User: Which surface does this antibody Fv cover on its target, the MIT domain of the calpain-like protease palB from Emericella nidulans?

Target: MSRTSSAPSQKSLISRALKAERDVITASSQSQALDAAIDAAEHYMKALALTSSSKDRNVLDAKCKEWLTRAEKIKGSEDWRSVA

Starting design: VH: EVQLVQSGAEVKKPGSSVKVSCKASGYTFSLPAIHWVRQAPGQGLEWIGEIKRYILKINYNQKFKDRATLTVDKSTSTAYMELSSLRSEDTAVYYCARGLMHWGVEYHFHIWGQGTLVTVSS VL: DIQMTQSPSSVSASVGDRVTITCKASQGIDLFLAWYQQKPGKSPKLLIYAGGALASGVPSRFSDSGSGTDFTLTISSLQPEDFATYFCQQSRKAPYTFGGGTKVEIK

This is the structural model for those sequences.
Amino acid sequence: MSRTSSAPSQKSLISRALKAERDVITASSQSQALDAAIDAAEHYMKALALTSSSKDRNVLDAKCKEWLTRAEKIKGSEDWRSVA
Amino acid sequence: EVQLVQSGAEVKKPGSSVKVSCKASGYTFSLPAIHWVRQAPGQGLEWIGEIKRYILKINYNQKFKDRATLTVDKSTSTAYMELSSLRSEDTAVYYCARGLMHWGVEYHFHIWGQGTLVTVSS
Amino acid sequence: DIQMTQSPSSVSASVGDRVTITCKASQGIDLFLAWYQQKPGKSPKLLIYAGGALASGVPSRFSDSGSGTDFTLTISSLQPEDFATYFCQQSRKAPYTFGGGTKVEIK
């Protein structure tokens, strides 16, 4: 960070992950829902990288796993809305 | 820049097993799915299976499920594919492959290992 | 399993030619189709994925079209470095099957 403003904070990344979770619910296509679920998992993973507390890391780790699992269900389902 | 570096070529007898390693290297450690694909000489590509390290889920091509075992060692960033009860038709180049980090559930292979030739002959 | 039928099996063309390669899926795969280039003795290299996205460093002369079951890879102006074998792959449902390949030979 020697030249520019700081990278996103942990709180900012969690906020982005929560927005991506909502975007899954409002998605109009399977592709849109899948992209949003991947975004949620990705933002949680980035937040996890900035987190040292073992309790907070456990919560974020569980969120990453949850959204990666949901992304796979969305991809594999003909009725993707029911698993989104 | 993530690279996948595979173990060296092997010559095996029918009925034996082979275990091929695939080590991720680069600046950023990444936890994506690792896929395994093989190519017999002069032939096309055949998907063997995948291991999704983060959620510990393994999918096999049914053709291989009784003979193939996919594992990972997180501490060394190394994936392994073991194929047992080898036959001459298992002679092939074996590849590991993966997507990018934030494409961990993406099913497009952006990065490939260099390949490991396994020759099965008596 | 979803079968991927790729044609032609080979093509011989001159530098500057437009080359097209087709790939047909035995059932609908939506946009879950990728194209790979492979040169002798080398690993496959991803060219195009997810409905037409070019992988990093892939020149714009490569494009694809199609959805559902019928897909086409186009090289708009063949270059000497494009001599290779090309494969399609579906990623809709495991096992993620490949087409049989198309060898492009430059005269």
């Amino acid at each position: 960070m020697s030249r520019t403003s700081s990278a996103p904070s942990q709180k900012s990344l969690i906020s982005r992950a929560l927005k991506a979770e909502r975007d899954v619910i409002t998605a109009s296509s399977q592709s849109q829902a899948l992209d949003a679920a991947i975004d949620a998992a990705e933002h949680y993973m980035k937040a996890l990288a900035l987190t040292s507390s073992s309790k907070d890391r456990n919560v974020l780790d569980a969120k990453c796993k949850e959204w990666l699992t949901r992304a796979e269900k969305i991809k594999g389902s003909e009725d993707w809305r029911s698993v989104a | 820049e993530v690279q996948l570096v595979q173990s060296g070529a092997e010559v095996k007898k029918p009925g034996s097993s082979v275990k091929v390693s695939c080590k991720a290297s680069g600046y950023t450690f990444s936890l994506p799915a690792i896929h395994w694909v093989r190519q017999a000489p002069g032939q096309g590509l055949e998907w063997i299976g995948e291991i999704k390290r983060y959620i510990l889920k393994i999918n096999y091509n049914q053709k291989f499920k009784d003979r193939a075992t996919l594992t990972v060692d997180k501490s060394t960033s190394t994936a392994y594919m073991e194929l047992s009860s080898l036959r001459s038709e298992d002679t092939a180049v074996y590849y590991c492959a993966r997507g990018l980090m934030h494409w961990g559930v993406e099913y497009h292979f952006h990065i490939w290992g260099q390949g490991t030739l396994v020759t099965v002959s008596s | 399993d979803i079968q991927m039928t790729q044609s032609p099996s080979s093509v011989s063309a001159s530098v500057g030619d437009r080359v097209t390669i087709t790939c047909k899926a035995s059932q609908g795969i939506d946009l879950f189709l990728a194209w790979y280039q492979q040169k002798p003795g080398k690993s496959p290299k991803l060219l195009i994925y997810a409905g037409g996205a070019l992988a990093s460093g892939v020149p714009s002369r490569f494009s694809d079209s199609g959805s559902g079951t019928d897909f086409t890879l186009t090289i708009s102006s063949l270059q000497p470095e494009d001599f290779a074998t090309y494969f399609c792959q579906q990623s809709r449902k495991a096992p993620y099957t490949f087409g049989g390949g198309t060898k492009v030979e430059i005269k």

Model: The modelled site is a helical surface mixing hydrophobic and charged side chains, although the starting design cannot be placed on it reliably. All structures and binding effects here are computed, not measured. Numbering is sequential along each chain; binder residues carry VH or VL, and the rest are the target's.

User: What do VH W103R and VL L31Y do together?

Model: Without a reliable starting pose, the old contacts are unknown. Predicted affinity increases, making this variant the current lead. VH Arg103 lies against Asp35 and forms a salt bridge with Asp39, while VL Tyr31 rests on Ser31. A positive charge plausibly suits that acidic patch, but neither edit can take sole credit.

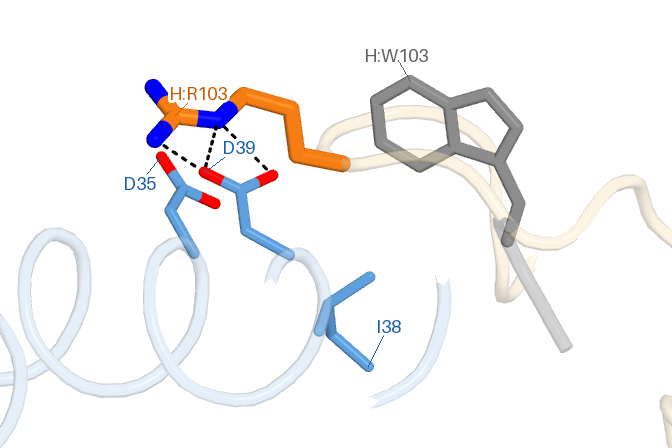
VH W103R near Asp35, Ile38 and Asp39, with the old binder overlaid on the new pose: old side chain gray, new orange, target residues blue. Here and below, any dashes link polar atoms that lie close in one sampled model; the description keeps to bonds found in a majority of the models.

User: And VH L31Y?

Model: The leucine only grazes Met45. Tyrosine comes out ahead in the prediction and joins the current lead. It contacts Leu68 and hydrogen-bonds to Glu72, probably profiting from its longer reach and its hydroxyl.

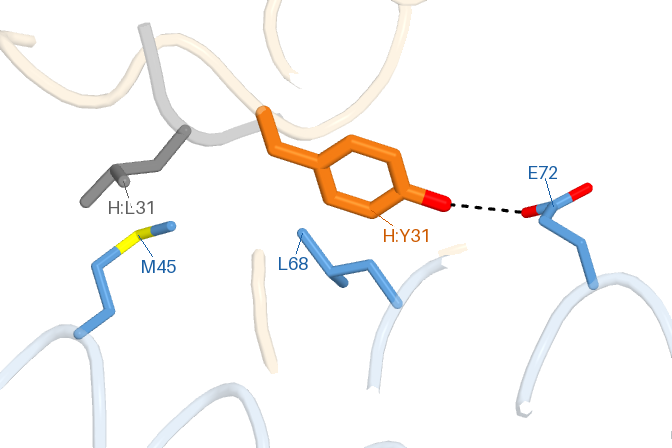
VH L31Y with target Met45, Leu68 and Glu72.

User: How does VH E106S fare?

Model: The glutamate touches Ile38 but sits near the like-charged Glu72. Serine is probably disfavored by the calculation and is not kept. It hardly reaches Ile38, so lost packing may outweigh any relief from repulsion.

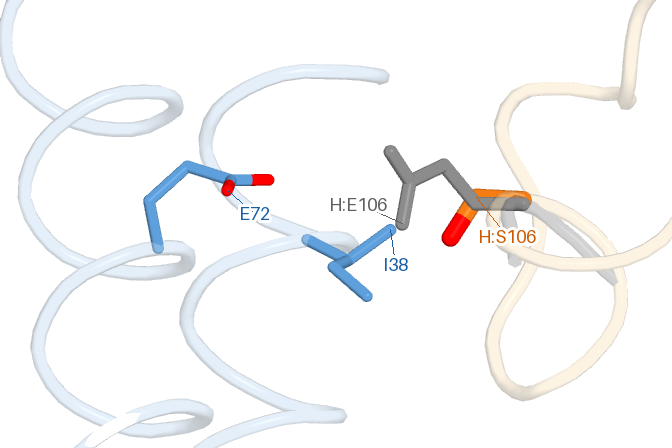
VH E106S with target Ile38 and Glu72.

User: What about VH Y31M with VH K57Q?

Model: VH Tyr31 engages Leu68 and Glu72, while VH Lys57 just brushes Glu72. Predicted affinity probably decreases, so the current lead stands. The methionine meets Met45 instead, and the glutamine remains marginal. Losing the tyrosine's hydrogen bond could matter, though the edits are not separated.

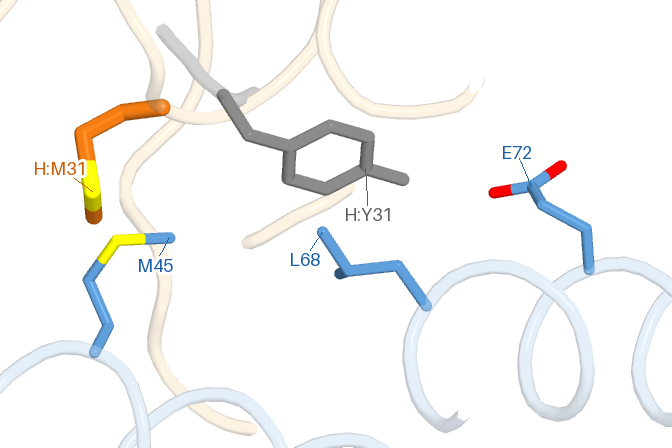
VH Y31M with target Met45, Leu68 and Glu72.

User: What happens with VH H102L?

Model: The histidine lies against Glu42 and hydrogen-bonds to it. This variant falls far behind in the prediction. Leucine scarcely contacts Glu42 and cannot donate that bond, suggesting the carboxylate needs a polar partner.

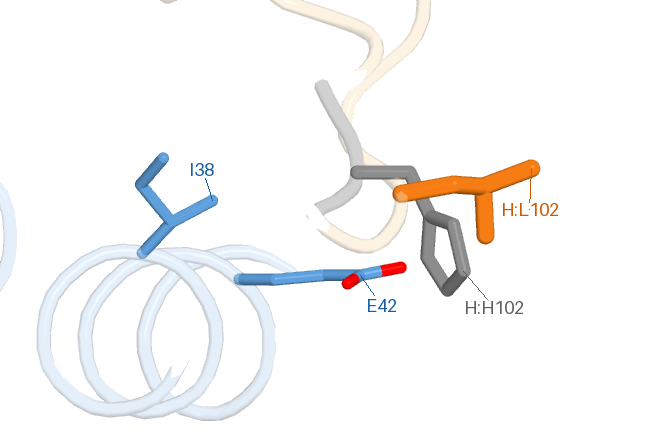
VH H102L with target Ile38 and Glu42.

User: And VH Y31W?

Model: This replaces the tyrosine contacting Leu68 and Glu72. Predicted affinity decreases sharply. Tryptophan finds no stable contact, and the bond from VH His102 to Glu42 disappears. The larger ring may not fit here.

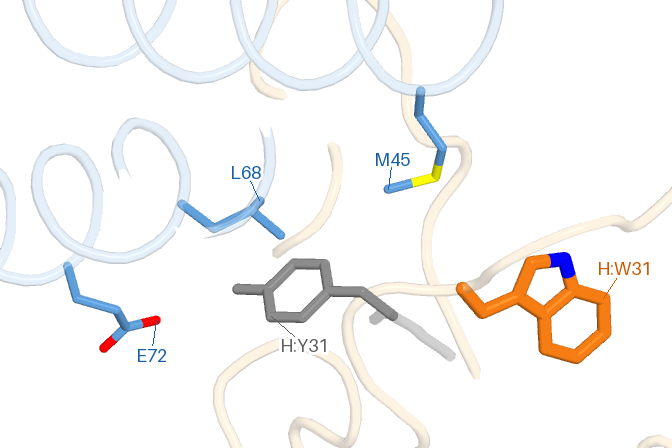
VH Y31W with target Met45, Leu68 and Glu72.

User: What does VH F29K do?

Model: The phenylalanine has no consistent target contact. The prediction is about level, so the current lead stays. Lysine reaches Met45 but approaches the positive Arg57, and those effects may cancel.

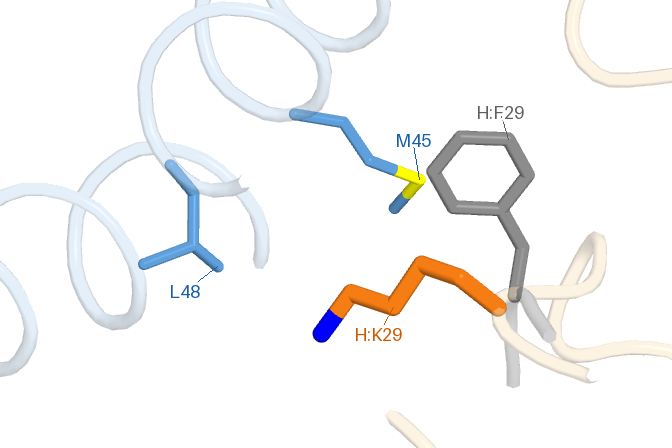
VH F29K with target Met45 and Leu48.

User: And VH F29M?

Model: Replacing the same unengaged phenylalanine leaves predicted affinity essentially unchanged, and the edit is not kept. Methionine finds no lasting contact either, so this position seems to contribute little.

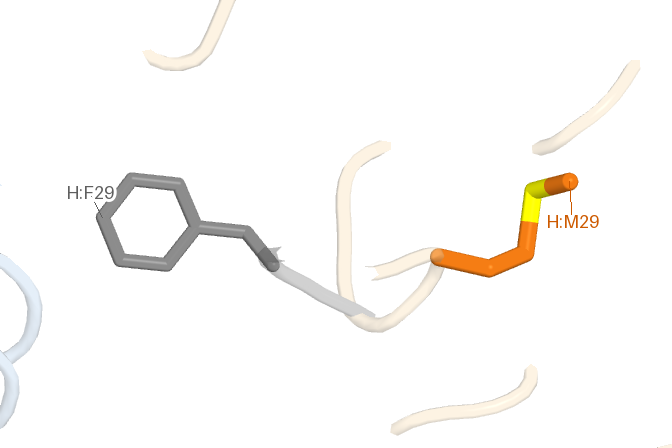
VH F29M, with the old binder overlaid on the new pose and no target residue close enough to draw.

User: How about VH Y107K?

Model: The tyrosine rests against Leu34 and Lys75. The calculation strongly disfavors lysine, and the binder can no longer be placed reliably. Removing the ring and putting a positive charge near Lys75 are both plausible causes.

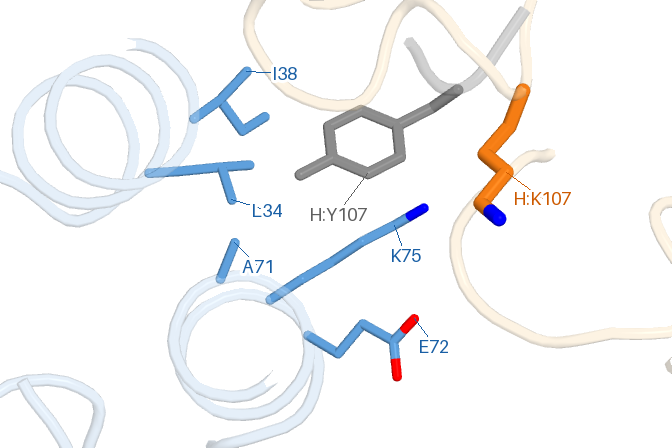
VH Y107K with target Leu34, Ile38, Ala71, Glu72 and Lys75.

User: What follows from VH K52I?

Model: The lysine touches Glu72 and forms a salt bridge with it. The variant roughly ties in the prediction and is set aside. Isoleucine still contacts Glu72, which suggests the salt bridge is dispensable.

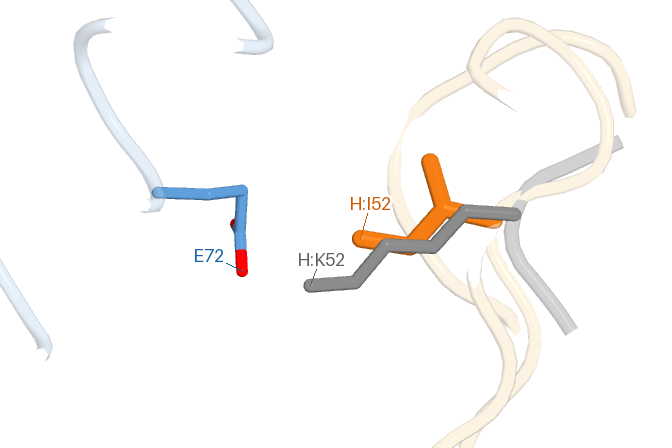
VH K52I with target Glu72.

User: And VH K57N?

Model: This lysine only skims Glu72. Predicted affinity hardly moves, and the current lead is retained. Asparagine has no steady partner, consistent with a peripheral position.

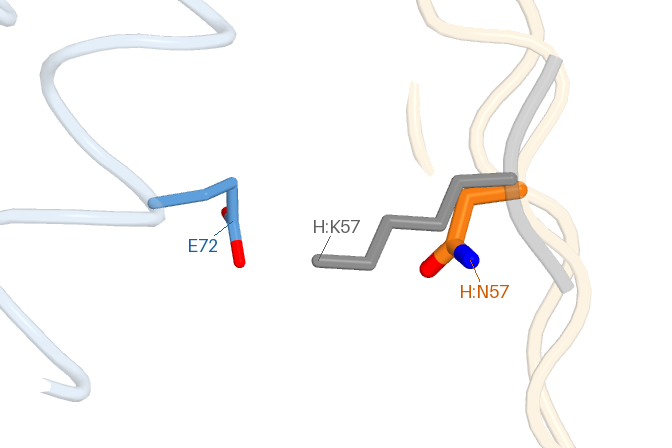
VH K57N with target Glu72.

User: What if VH K52I comes with VH E106P?

Model: The lysine pairs with Glu72, and the glutamate touches Ile38 close to that same acid. The combination is disfavored by the calculation. Isoleucine still meets Glu72 and proline Ile38, but VH Met101 loses Leu68 and VH His102 loses its bond to Glu42. Since VH K52I alone is neutral, proline may be distorting CDR-H3, though a joint effect is possible.

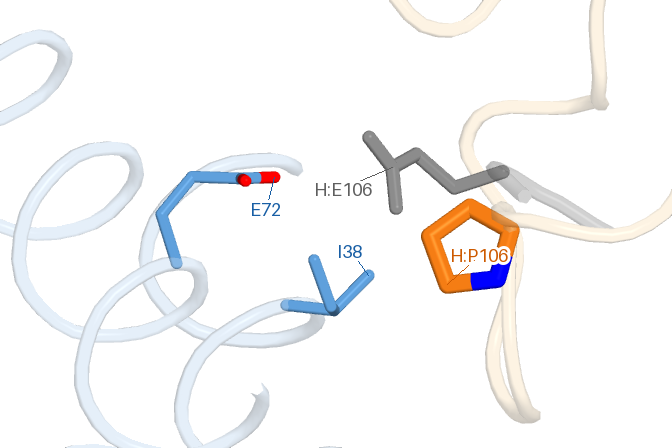
VH E106P with target Ile38 and Glu72.

User: How do VH Y107M and VL K93M fare together?

Model: VH Tyr107 contacts Leu34 and Lys75, while VL Lys93 has no regular partner. The pair comes out far behind in the prediction. The pose shifts, VH Met107 merely grazes Glu72 and Lys75, and VL Met93 stays unengaged. The missing ring is the likelier cause, given VH Y107K, but this variant does not isolate it.

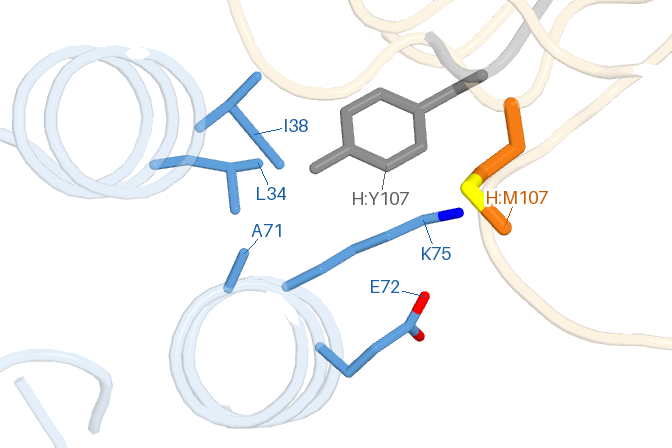
VH Y107M with target Leu34, Ile38, Ala71, Glu72 and Lys75.

User: What about VH Y54E?

Model: The tyrosine touches Met45, Asp61, Cys64, Lys65 and Leu68, and hydrogen-bonds to Asp61. The calculation shows no real preference, so tyrosine stays. Glutamate sits near the like-charged Asp61 but forms a salt bridge with Lys65, while VH Tyr27 picks up Met45 and Ala49. These gains may offset the lost ring.

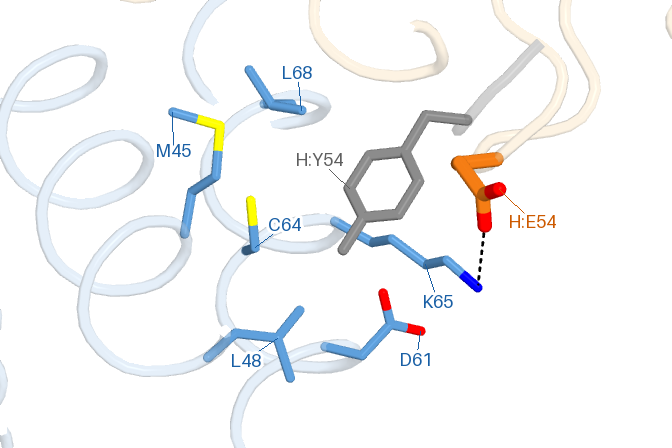
VH Y54E with target Met45, Leu48, Asp61, Cys64, Lys65 and Leu68.

User: And VH E106I?

Model: The glutamate lies on Ile38 with its charge near Glu72. Predicted affinity increases, and this variant becomes the current lead. Isoleucine keeps the Ile38 contact. VH Tyr31 now hydrogen-bonds to Asp61, and VH Tyr54 switches its bond from Asp61 to Glu72. Isoleucine probably removes the repulsion without serine's loss of packing or proline's backbone constraint.

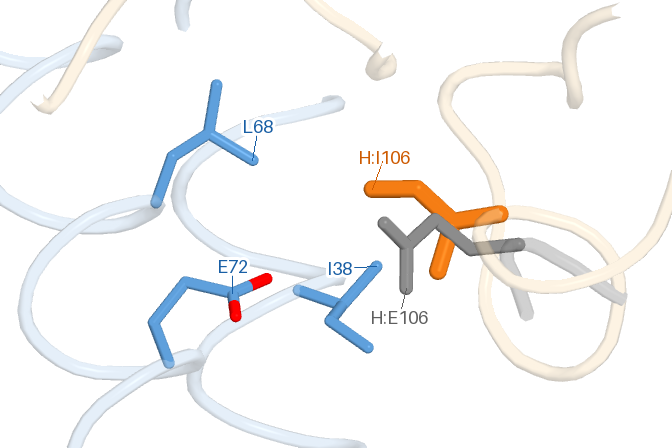
VH E106I with target Ile38, Leu68 and Glu72.

User: What does VH Y31L do in this background?

Model: The tyrosine bonds to Asp61 and lies against Cys64 and Leu68. Leucine comes out behind in the prediction and is dropped. It holds no steady contact, again suggesting that tyrosine's reach and hydroxyl matter.

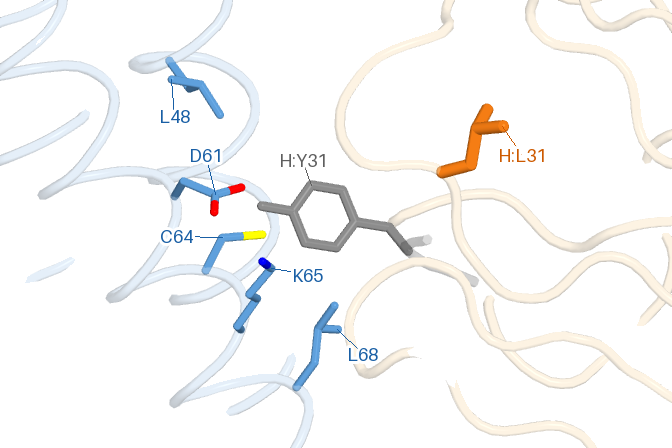
VH Y31L with target Leu48, Asp61, Cys64, Lys65 and Leu68.

User: Which design ranks highest overall?

Model: The variant carrying VH L31Y, VH W103R, VH E106I and VL L31Y. It is far ahead of the start in the prediction, with a confidently modelled interface.

Final design: VH: EVQLVQSGAEVKKPGSSVKVSCKASGYTFSYPAIHWVRQAPGQGLEWIGEIKRYILKINYNQKFKDRATLTVDKSTSTAYMELSSLRSEDTAVYYCARGLMHRGVIYHFHIWGQGTLVTVSS VL: DIQMTQSPSSVSASVGDRVTITCKASQGIDYFLAWYQQKPGKSPKLLIYAGGALASGVPSRFSDSGSGTDFTLTISSLQPEDFATYFCQQSRKAPYTFGGGTKVEIK

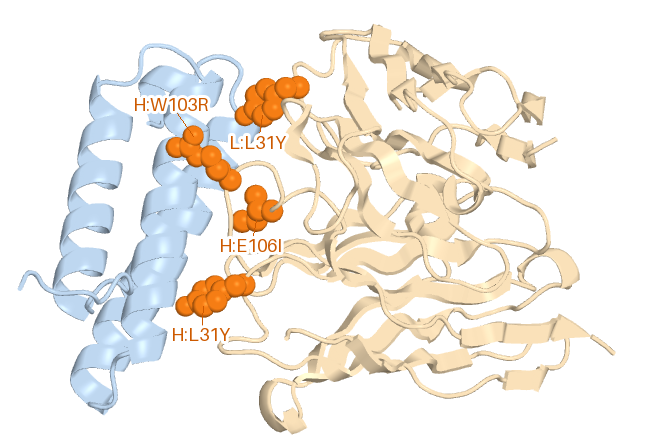
The whole final complex, with the target pale blue, the binder pale orange and side chains that differ from the start as orange spheres.

User: What does this target want from a binder?

Model: The predictions favor a CDR-H3 that covers hydrophobic residues and gives the neighbouring acids polar partners. The strongest evidence is for VH Tyr107, whose ring lies on Leu34, Ile38 and Lys75, and VH His102, which hydrogen-bonds to Glu42. VH Ile106 supplies uncharged bulk against Ile38. In CDR-H1, VH Tyr31 offers a ring for Cys64 and Leu68 and a hydrogen bond for Asp61.

Positively charged VH Arg103, facing Asp35 and Asp39, and VL Tyr31, on Ser31, are supported only as a pair. VH Met101 covers Ala41, Met45 and Leu68, and VL Phe32 meets Leu34 and Lys75, though neither is varied. VH positions 29, 52, 54 and 57 tolerate the single edits tried.

The calculation argues against losing the ring at VH 107, leucine at VH 102, and tryptophan or leucine at VH 31. At VH 106, it favors avoiding a negative charge near Glu72, and probably serine and proline too.